The binder covered a surface of a cupin domain-containing protein from Alphaproteobacteria made up of several β-strands, their adjoining loops and a helix near the N-terminus. All structures and binding effects described here were computed, not measured.

Target sequence: MSDMERRSAFALGLAAVAFATPRAAEAQADNQGREIGPGVRQVDLGERESVLPAYKRLRMRDVVIQPGAATPDRAKMNDMLCHMTEGELAVRQNDNHFTVRKGDVWACAKGNTTEGTKNNGGTVAVMRIIDLLPG

Starting binder sequence: SEKEKMLAALRKELEAAFAETPKDDFDALLKRIAAIVEKHLGKPMSDEARIAGAAELLAVDKEFDEPGPTFVITKDGTLEMMRSKQ

Predicted structure:
Amino acid sequence: MSDMERRSAFALGLAAVAFATPRAAEAQADNQGREIGPGVRQVDLGERESVLPAYKRLRMRDVVIQPGAATPDRAKMNDMLCHMTEGELAVRQNDNHFTVRKGDVWACAKGNTTEGTKNNGGTVAVMRIIDLLPG
Amino acid sequence: SEKEKMLAALRKELEAAFAETPKDDFDALLKRIAAIVEKHLGKPMSDEARIAGAAELLAVDKEFDEPGPTFVITKDGTLEMMRSKQ
Repeated sequence: MSDMERRSAFALGLAAVAFATPRAAEAQADNQGREIGPGVRQVDLGERESVLPAYKRLRMRDVVIQPGAATPDRAKMNDMLCHMTEGELAVRQNDNHFTVRKGDVWACAKGNTTEGTKNNGGTVAVMRIIDLLPG
Repeated sequence: SEKEKMLAALRKELEAAFAETPKDDFDALLKRIAAIVEKHLGKPMSDEARIAGAAELLAVDKEFDEPGPTFVITKDGTLEMMRSKQ
């Protein structure tokens, strides 16, 4: 399979996953998922087989971050696409500091990205993550 | 389809930008990549289009041995890219 065909199928498959996957509801944050740190919950939204050869599975999850809560700086163990669906976060990715707001999209690369986040706002922040998993 | 043609063009232009821009001229690379993304994805962008654009940028970046820049595609379709100071 050519690189062009593989990359094109990857983008189309990824867009279909993002479009078809159920949303994280803010009203459900307190009643679903599991606490993964003080003021931080993870809601698993499902996994599916990847149509792309580079990845075997795609996993979608919401990370729900209360005002004042933070995720620690951690090296990422798989590639990820990240999408702010609610609120805003201060992000430190490697040596870069930036703010992401509702609708913004960014990425983490396995082996190259260390990232932590902080909700400095007054409302709940939701970061939707698509994990790109080799297996 | 027109979407498949657009994604193929986007990828080809991004690969050209990475190959043709001097690797130590980060600002030129950022400006060229931002223009290419904005040209193909337009404004305003849908969530699906921003996710697809980010996926293509990540895929192109993974073809190289060096870490790529930090990037954000904002809700209004603007590409922001950053580099570490060392």

The binder's third helix lay against target Leu81, His83 and Val105, while its first strand paired with the target backbone through a hydrogen bond from Ile73 to Val105. Each round mutated the best design so far, called the template. Below, mutated positions belong to the binder and their contact partners to the target.

Round 1 changed lysine 3, which had no steady contact, to serine, and phenylalanine 71, which rested on Ala107, to leucine. Predicted binding weakened sharply. Leu71 only grazed Val105 and Trp106, and the binder shifted, perhaps because leucine could not replace the ring's broad, flat surface.

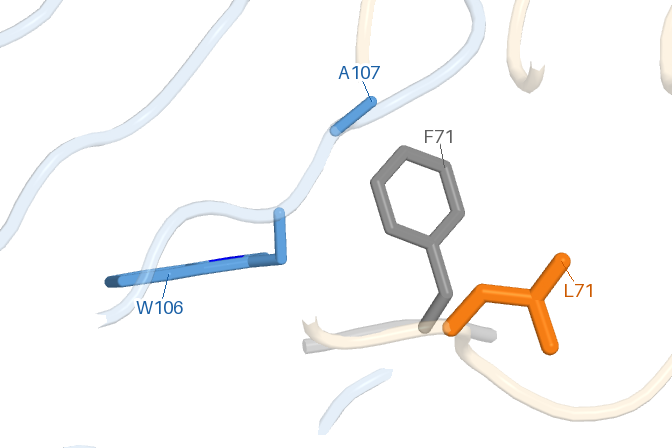
Phenylalanine 71 to leucine near target Trp106 and Ala107, with the old side chain gray, the new one orange and target residues blue. Only one of the repeated predictions is pictured each time, with dashes for its possible hydrogen bonds; the text counts only contacts that most of the models share.

Round 2 changed proline 69, which made no lasting contact, to leucine, and lysine 75, which touched Gly103 and hydrogen-bonded to Asp104 through its backbone, to alanine. The modelled interaction was stronger, and this variant became the template. Ala75 kept both contacts, suggesting that the long lysine was dispensable. Neither site gained a partner, but binder Arg83 and Ser84 formed hydrogen bonds to Asn96 and Asn94, respectively.

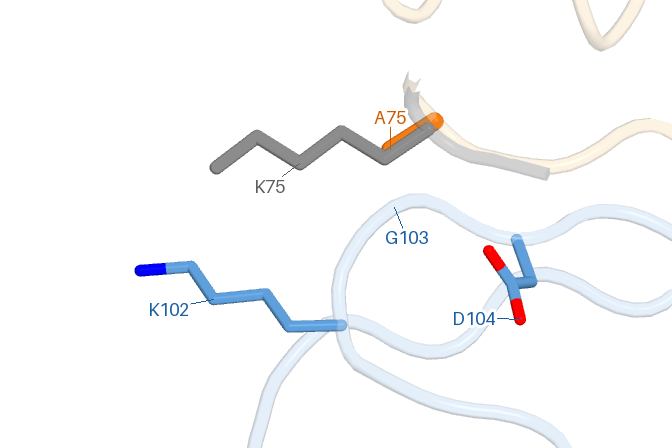
Lysine 75 to alanine beside target Gly103 and Asp104.

Round 3 changed arginine 50 to valine and valine 72 to leucine. The arginine had hydrogen-bonded to the Gly103 backbone and lain against Val105, while the valine had touched Phe98, Val100 and Asp104. Engagement was predicted to be severely impaired. Val50, short and unable to donate a side-chain hydrogen bond, lost contact, and Leu72 traded Phe98 and Val100 for Trp106. Either change could have displaced the binder.

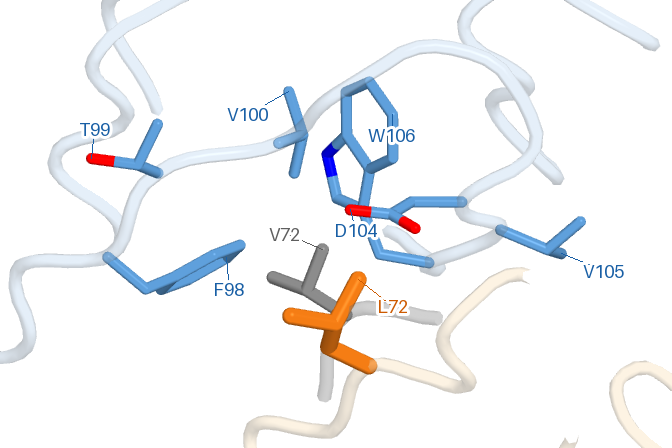
Valine 72 to leucine among target Phe98, Val100, Asp104 and Trp106.

Round 4 changed arginine 50, the partner of Gly103 and Val105, to lysine, and glutamate 56, which had no steady partner, to phenylalanine. The pair appeared detrimental to predicted binding. Lys50 kept the hydrogen bond and Phe56 reached Phe10, but the binder moved and its Glu48 left Ala15 and Phe19. The new aromatic contact may have come at the expense of the overall fit.

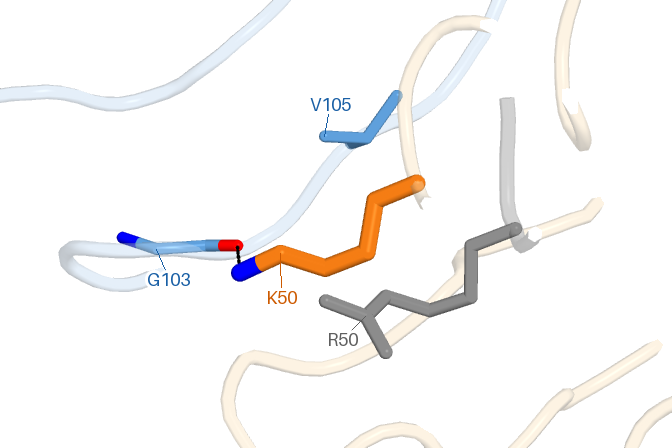
Arginine 50 to lysine near target Gly103 and Val105.

Round 5 changed arginine 50 to tyrosine and alanine 75 to phenylalanine, both at sites touching Gly103. The computed grip loosened greatly. No reliable binding arrangement emerged, so crowding by two rings near Gly103 was only a possible explanation.

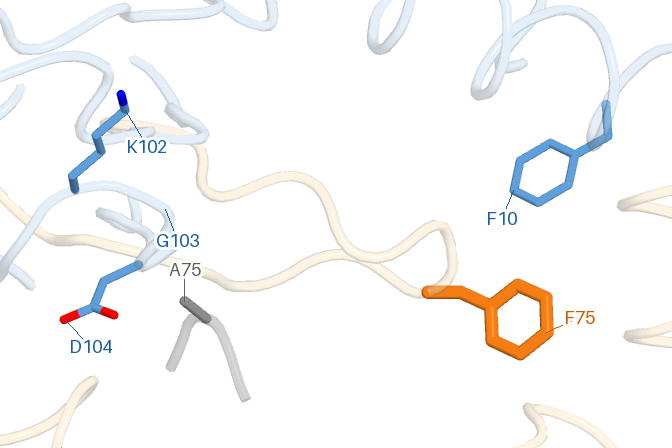
Alanine 75 to phenylalanine near target Gly103 and Asp104, overlaid on the template's pose.

Round 6 changed lysine 3 to leucine and leucine 30 to lysine, neither of which had touched the target consistently. Predicted affinity came out higher, and both mutations were carried forward. Leu3 met Leu12, plausibly adding hydrophobic contact with the target helix. Lys30 stayed off the interface, although its contribution could not be separated.

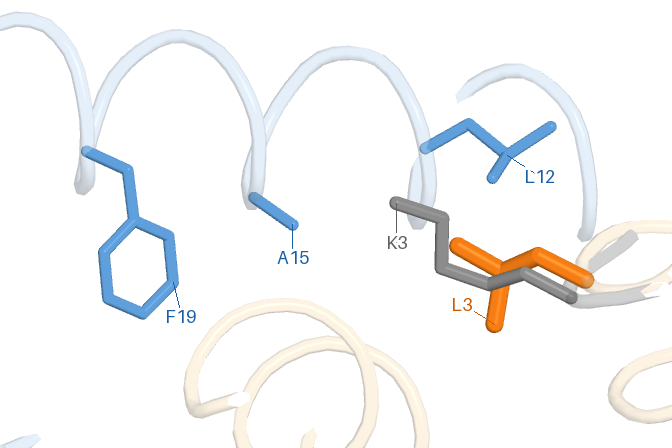
Lysine 3 to leucine near target Leu12, Ala15 and Phe19.

Round 7 changed isoleucine 51, which sat against Phe19, His83 and Val105, to alanine, and alanine 55, which brushed Ala11, Leu14 and Leu81, to isoleucine. Predicted binding fell far below the template's. The complex could not be modelled with confidence. Shortening Ile51 probably removed packing that bridged the target's helix and strands, and extra branched bulk one turn away may not have fitted.

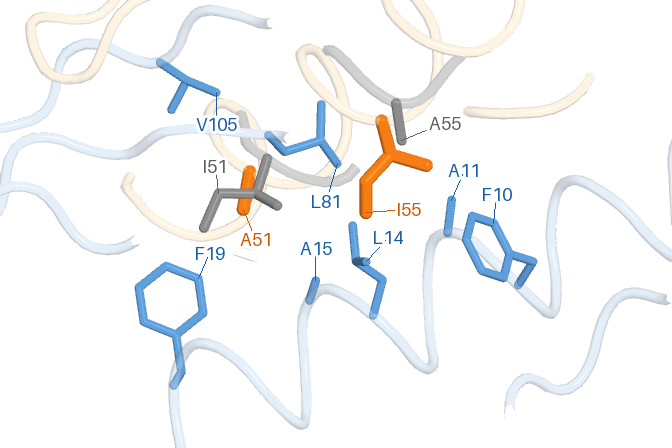
Isoleucine 51 to alanine and alanine 55 to isoleucine near target Phe19, Leu81 and Val105, overlaid on the template's pose.

Round 8 changed glutamate 63, salt-bridged to Arg7, to aspartate, and glycine 68, lightly touching Asn94, Asn96 and Asn112, to serine. The modelled interaction was neither appreciably stronger nor weaker, and the template stood. Neither new residue held a contact, suggesting that the salt bridge contributed little.

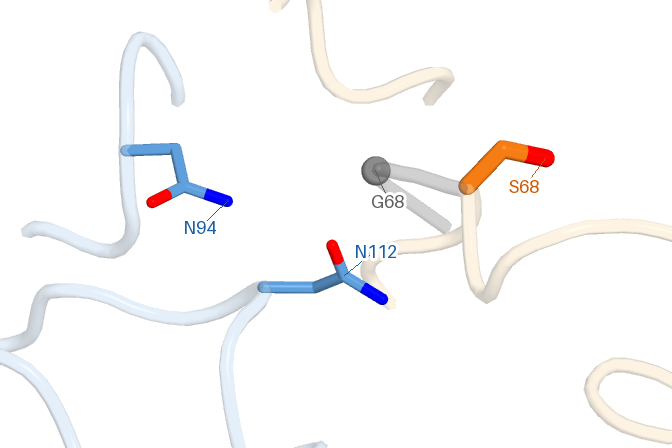
Glycine 68 to serine near target Asn94 and Asn112.

Round 9 changed alanine 8, which touched Met4, to leucine, and leucine 58, which touched Ala107, to isoleucine. Engagement was expected to suffer. Ile58 added Leu81, but Leu8 only skimmed Met4 and Arg7, and binder Leu3 and Glu4 lost Leu12. The altered side chains may have disturbed how the binder's first helix sat against the target's.

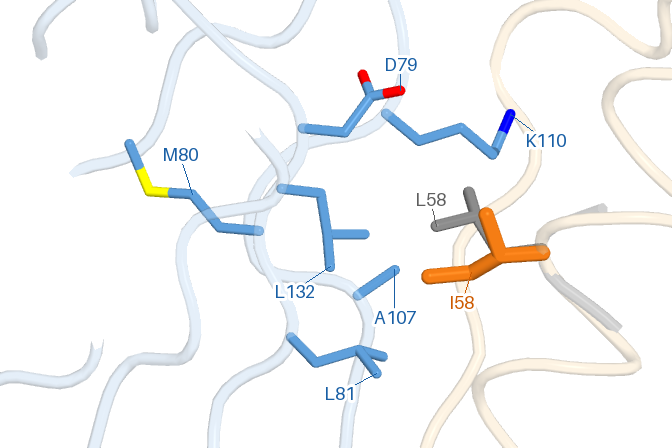
Leucine 58 to isoleucine beside target Leu81 and Ala107.

Round 10 changed glutamate 48, which lay on Ala15 and Phe19, to asparagine, and aspartate 61, which had no steady partner, to alanine. The pair appeared beneficial in the prediction and entered the template. Asn48 kept both contacts and added a hydrogen bond to the Ala15 backbone, while Ala61 made none. That bond or the removal of two negative charges could have helped.

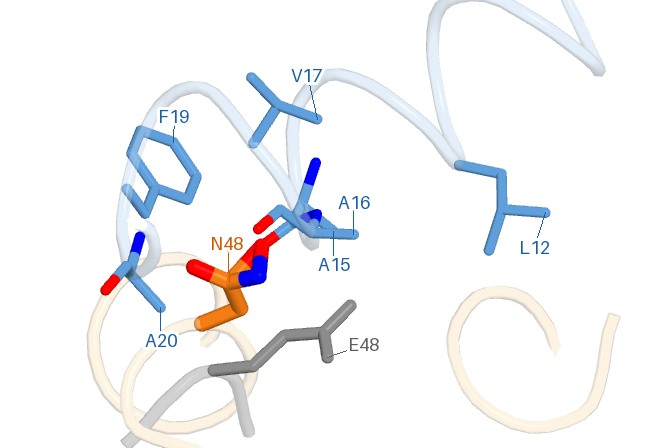
Glutamate 48 to asparagine beside target Ala15 and Phe19.

Round 11 changed arginine 50, still bonded to Gly103, to glutamate, and glutamate 80, marginally touching Phe98, to proline. The predicted hold on the target slackened drastically. No dependable pose was found. Glutamate could not donate a hydrogen bond to a backbone carbonyl, and proline may have distorted the binder's second strand.

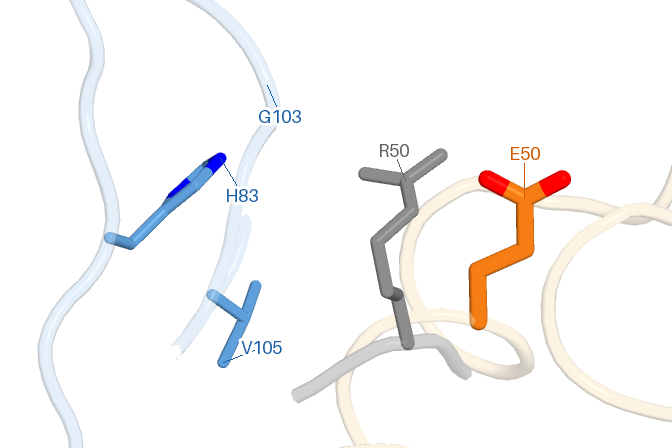
Arginine 50 to glutamate near target His83, Gly103 and Val105, overlaid on the template's pose.

Round 12 changed aspartate 47, which touched His83, to glutamate, and methionine 82, which lay across Asn96 and Phe98, to isoleucine. Computed affinity was lower. Glu47 kept His83, but Ile82 lost Phe98, perhaps lacking methionine's flexible reach. Binder Asn48 also lost Ala15.

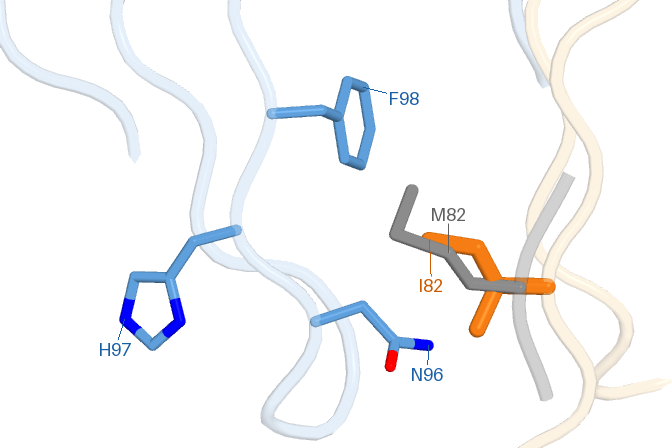
Methionine 82 to isoleucine near target Asn96 and Phe98.

Round 13 changed arginine 50 and isoleucine 73 to lysine. Both had contacted Val105, the latter through strand pairing. Predicted binding weakened greatly. The hydrogen bonds to Gly103 and Val105 survived, but the binder shifted and its Asn48 left the target helix. The drop exceeded that of round 4, which also carried Lys50, hinting that a charge at position 73 was poorly accommodated.

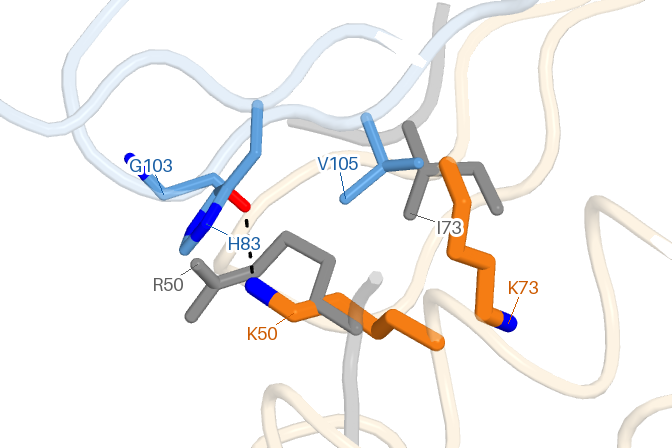
Isoleucine 73 to lysine and arginine 50 to lysine near target His83, Gly103 and Val105.

Round 14 changed proline 44, which lacked steady contacts, to glutamate, and asparagine 48, the partner of Ala15 and Phe19, back to glutamate. The modelled interaction was about as strong as before, and the template was retained. Glu48 touched only Ala15, without the hydrogen bond, so that bond was apparently not essential.

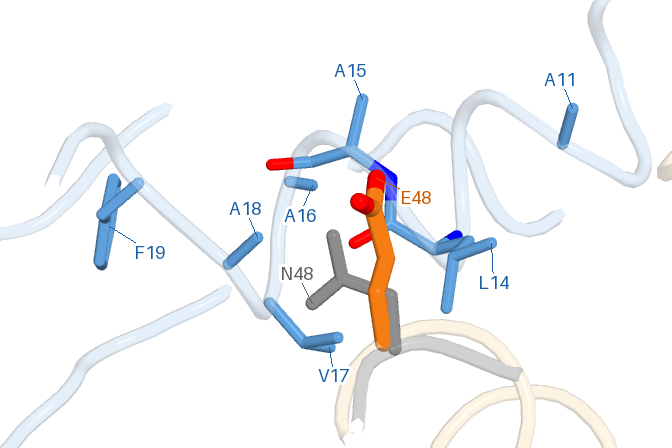
Asparagine 48 to glutamate near target Ala15 and Phe19.

Round 15 again changed asparagine 48 to glutamate, together with alanine 55, which touched Leu81, to glutamine. Engagement was predicted to be preserved, leaving the template in place. Glu48 lay on Ala15 and Phe19, and Gln55 reached Leu14 and Leu52 as well as Leu81. Position 55 thus seemed to have room for a longer, flexible side chain, though the pair brought no net gain.

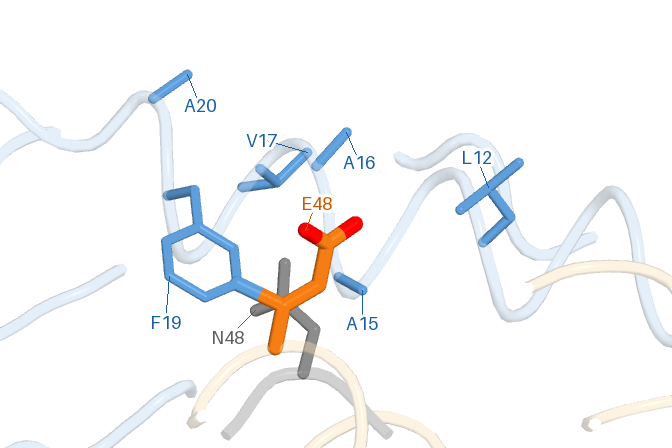
Asparagine 48 to glutamate alongside target Ala15 and Phe19.

Round 16 changed glycine 68, which grazed Asn94 and Asn112, to threonine, and phenylalanine 71, which rested on Ala107, to tyrosine. The pair appeared inconsequential for computed binding and was not kept. Thr68 touched Asn112, and Tyr71 held the Ala107 contact that leucine had lost, consistent with a preference for an aromatic ring.

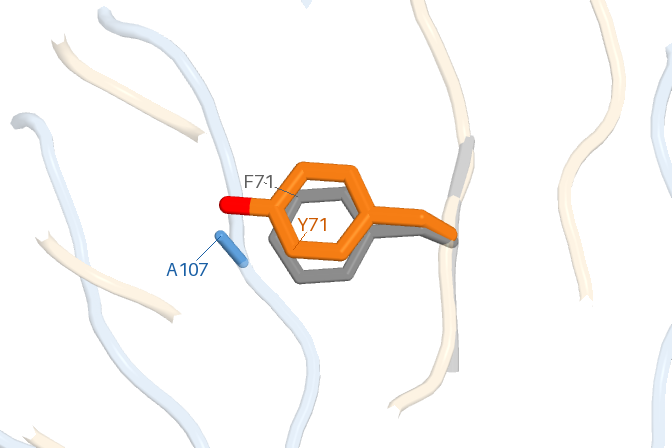
Phenylalanine 71 to tyrosine beside target Ala107.

Round 17 changed threonine 70, hydrogen-bonded to Gln93 and Asn96, to tyrosine, and methionine 82 to aspartate. Both original residues had touched Asn96 and Phe98. The modelled grip loosened. Tyr70 exchanged two hydrogen bonds for one to Asn94, and Asp82 scarcely reached Asn96. Neither covered Phe98, a loss shared with round 12 and a plausible cause.

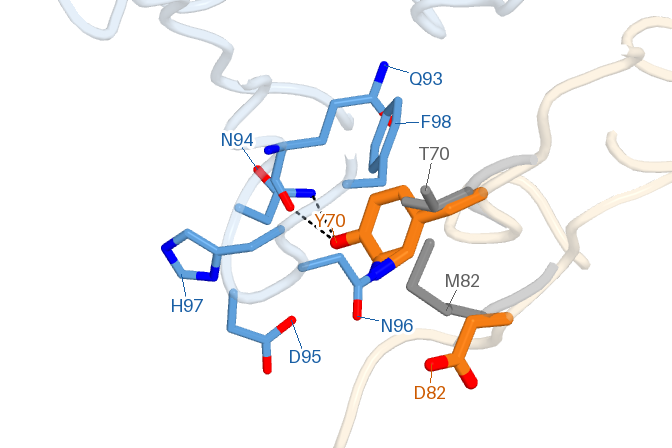
Threonine 70 to tyrosine and methionine 82 to aspartate near target Gln93, Asn94, Asn96 and Phe98.

Round 18 changed asparagine 48, on Ala15 and Phe19, to glutamate, and methionine 81, which had no steady contact, to tyrosine. Predicted affinity stayed roughly where it was, as did the template. Glu48 touched Ala18 and Phe19, and Tyr81 reached Asn96 and Phe98, possibly offsetting the loss of binder Thr74 and Ala75 contacts with Asp104. Glutamate's repeated tolerance at position 48 suggested, without proving, that Ala61 had mattered in round 10.

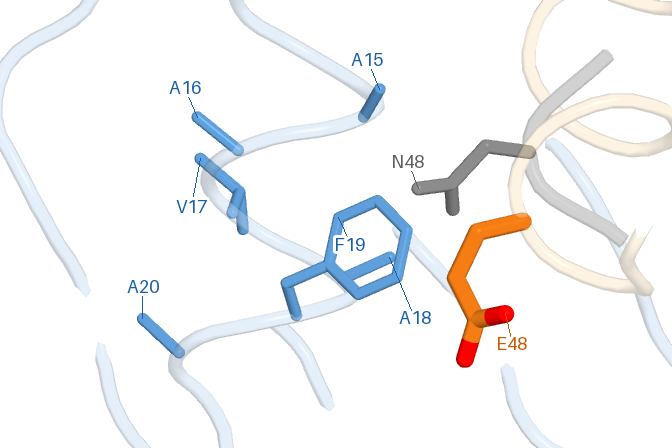
Asparagine 48 to glutamate near target Ala18 and Phe19.

The best design was that of round 10, predicted to bind far better than the start, with a confidently modelled interface. It carried Leu3, Lys30, Asn48, Ala61, Leu69 and Ala75.

Final binder sequence: SELEKMLAALRKELEAAFAETPKDDFDALKKRIAAIVEKHLGKPMSDNARIAGAAELLAVAKEFDEPGLTFVITADGTLEMMRSKQ

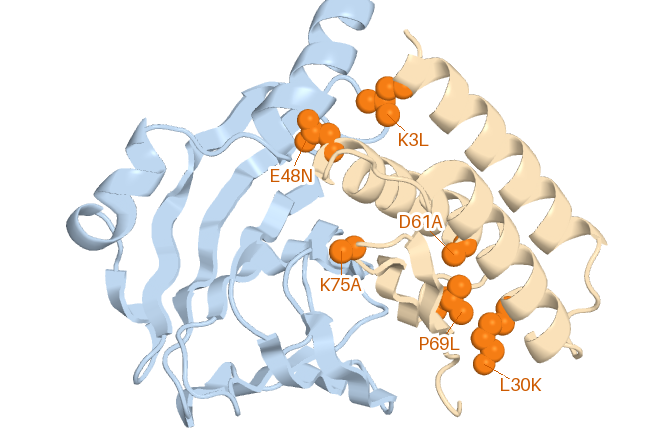
The final complex, with the target pale blue, the binder pale orange and side chains that differ from the start as orange spheres.

Although mutations were only tested in pairs, the predictions favored a consistent interface. On the binder's third helix, they favored arginine at 50 to bond with the target's Gly103 backbone and a large hydrophobic residue at 51 against Phe19, Leu81, His83 and Val105. On its strands, they favored a small hydrogen-bonding threonine at 70 for Gln93 and Asn96, an aromatic ring at 71 over Ala107, valine at 72 and methionine at 82 on Phe98, and isoleucine at 73 pairing with Val105. Leucine at binder position 3 suited the target's hydrophobic helix, while positions 48 and 68 tolerated alternatives. The predictions argued against replacing binder Arg50, shrinking Ile51, placing a charge at 73 or proline in the second strand, and uncovering target Phe98.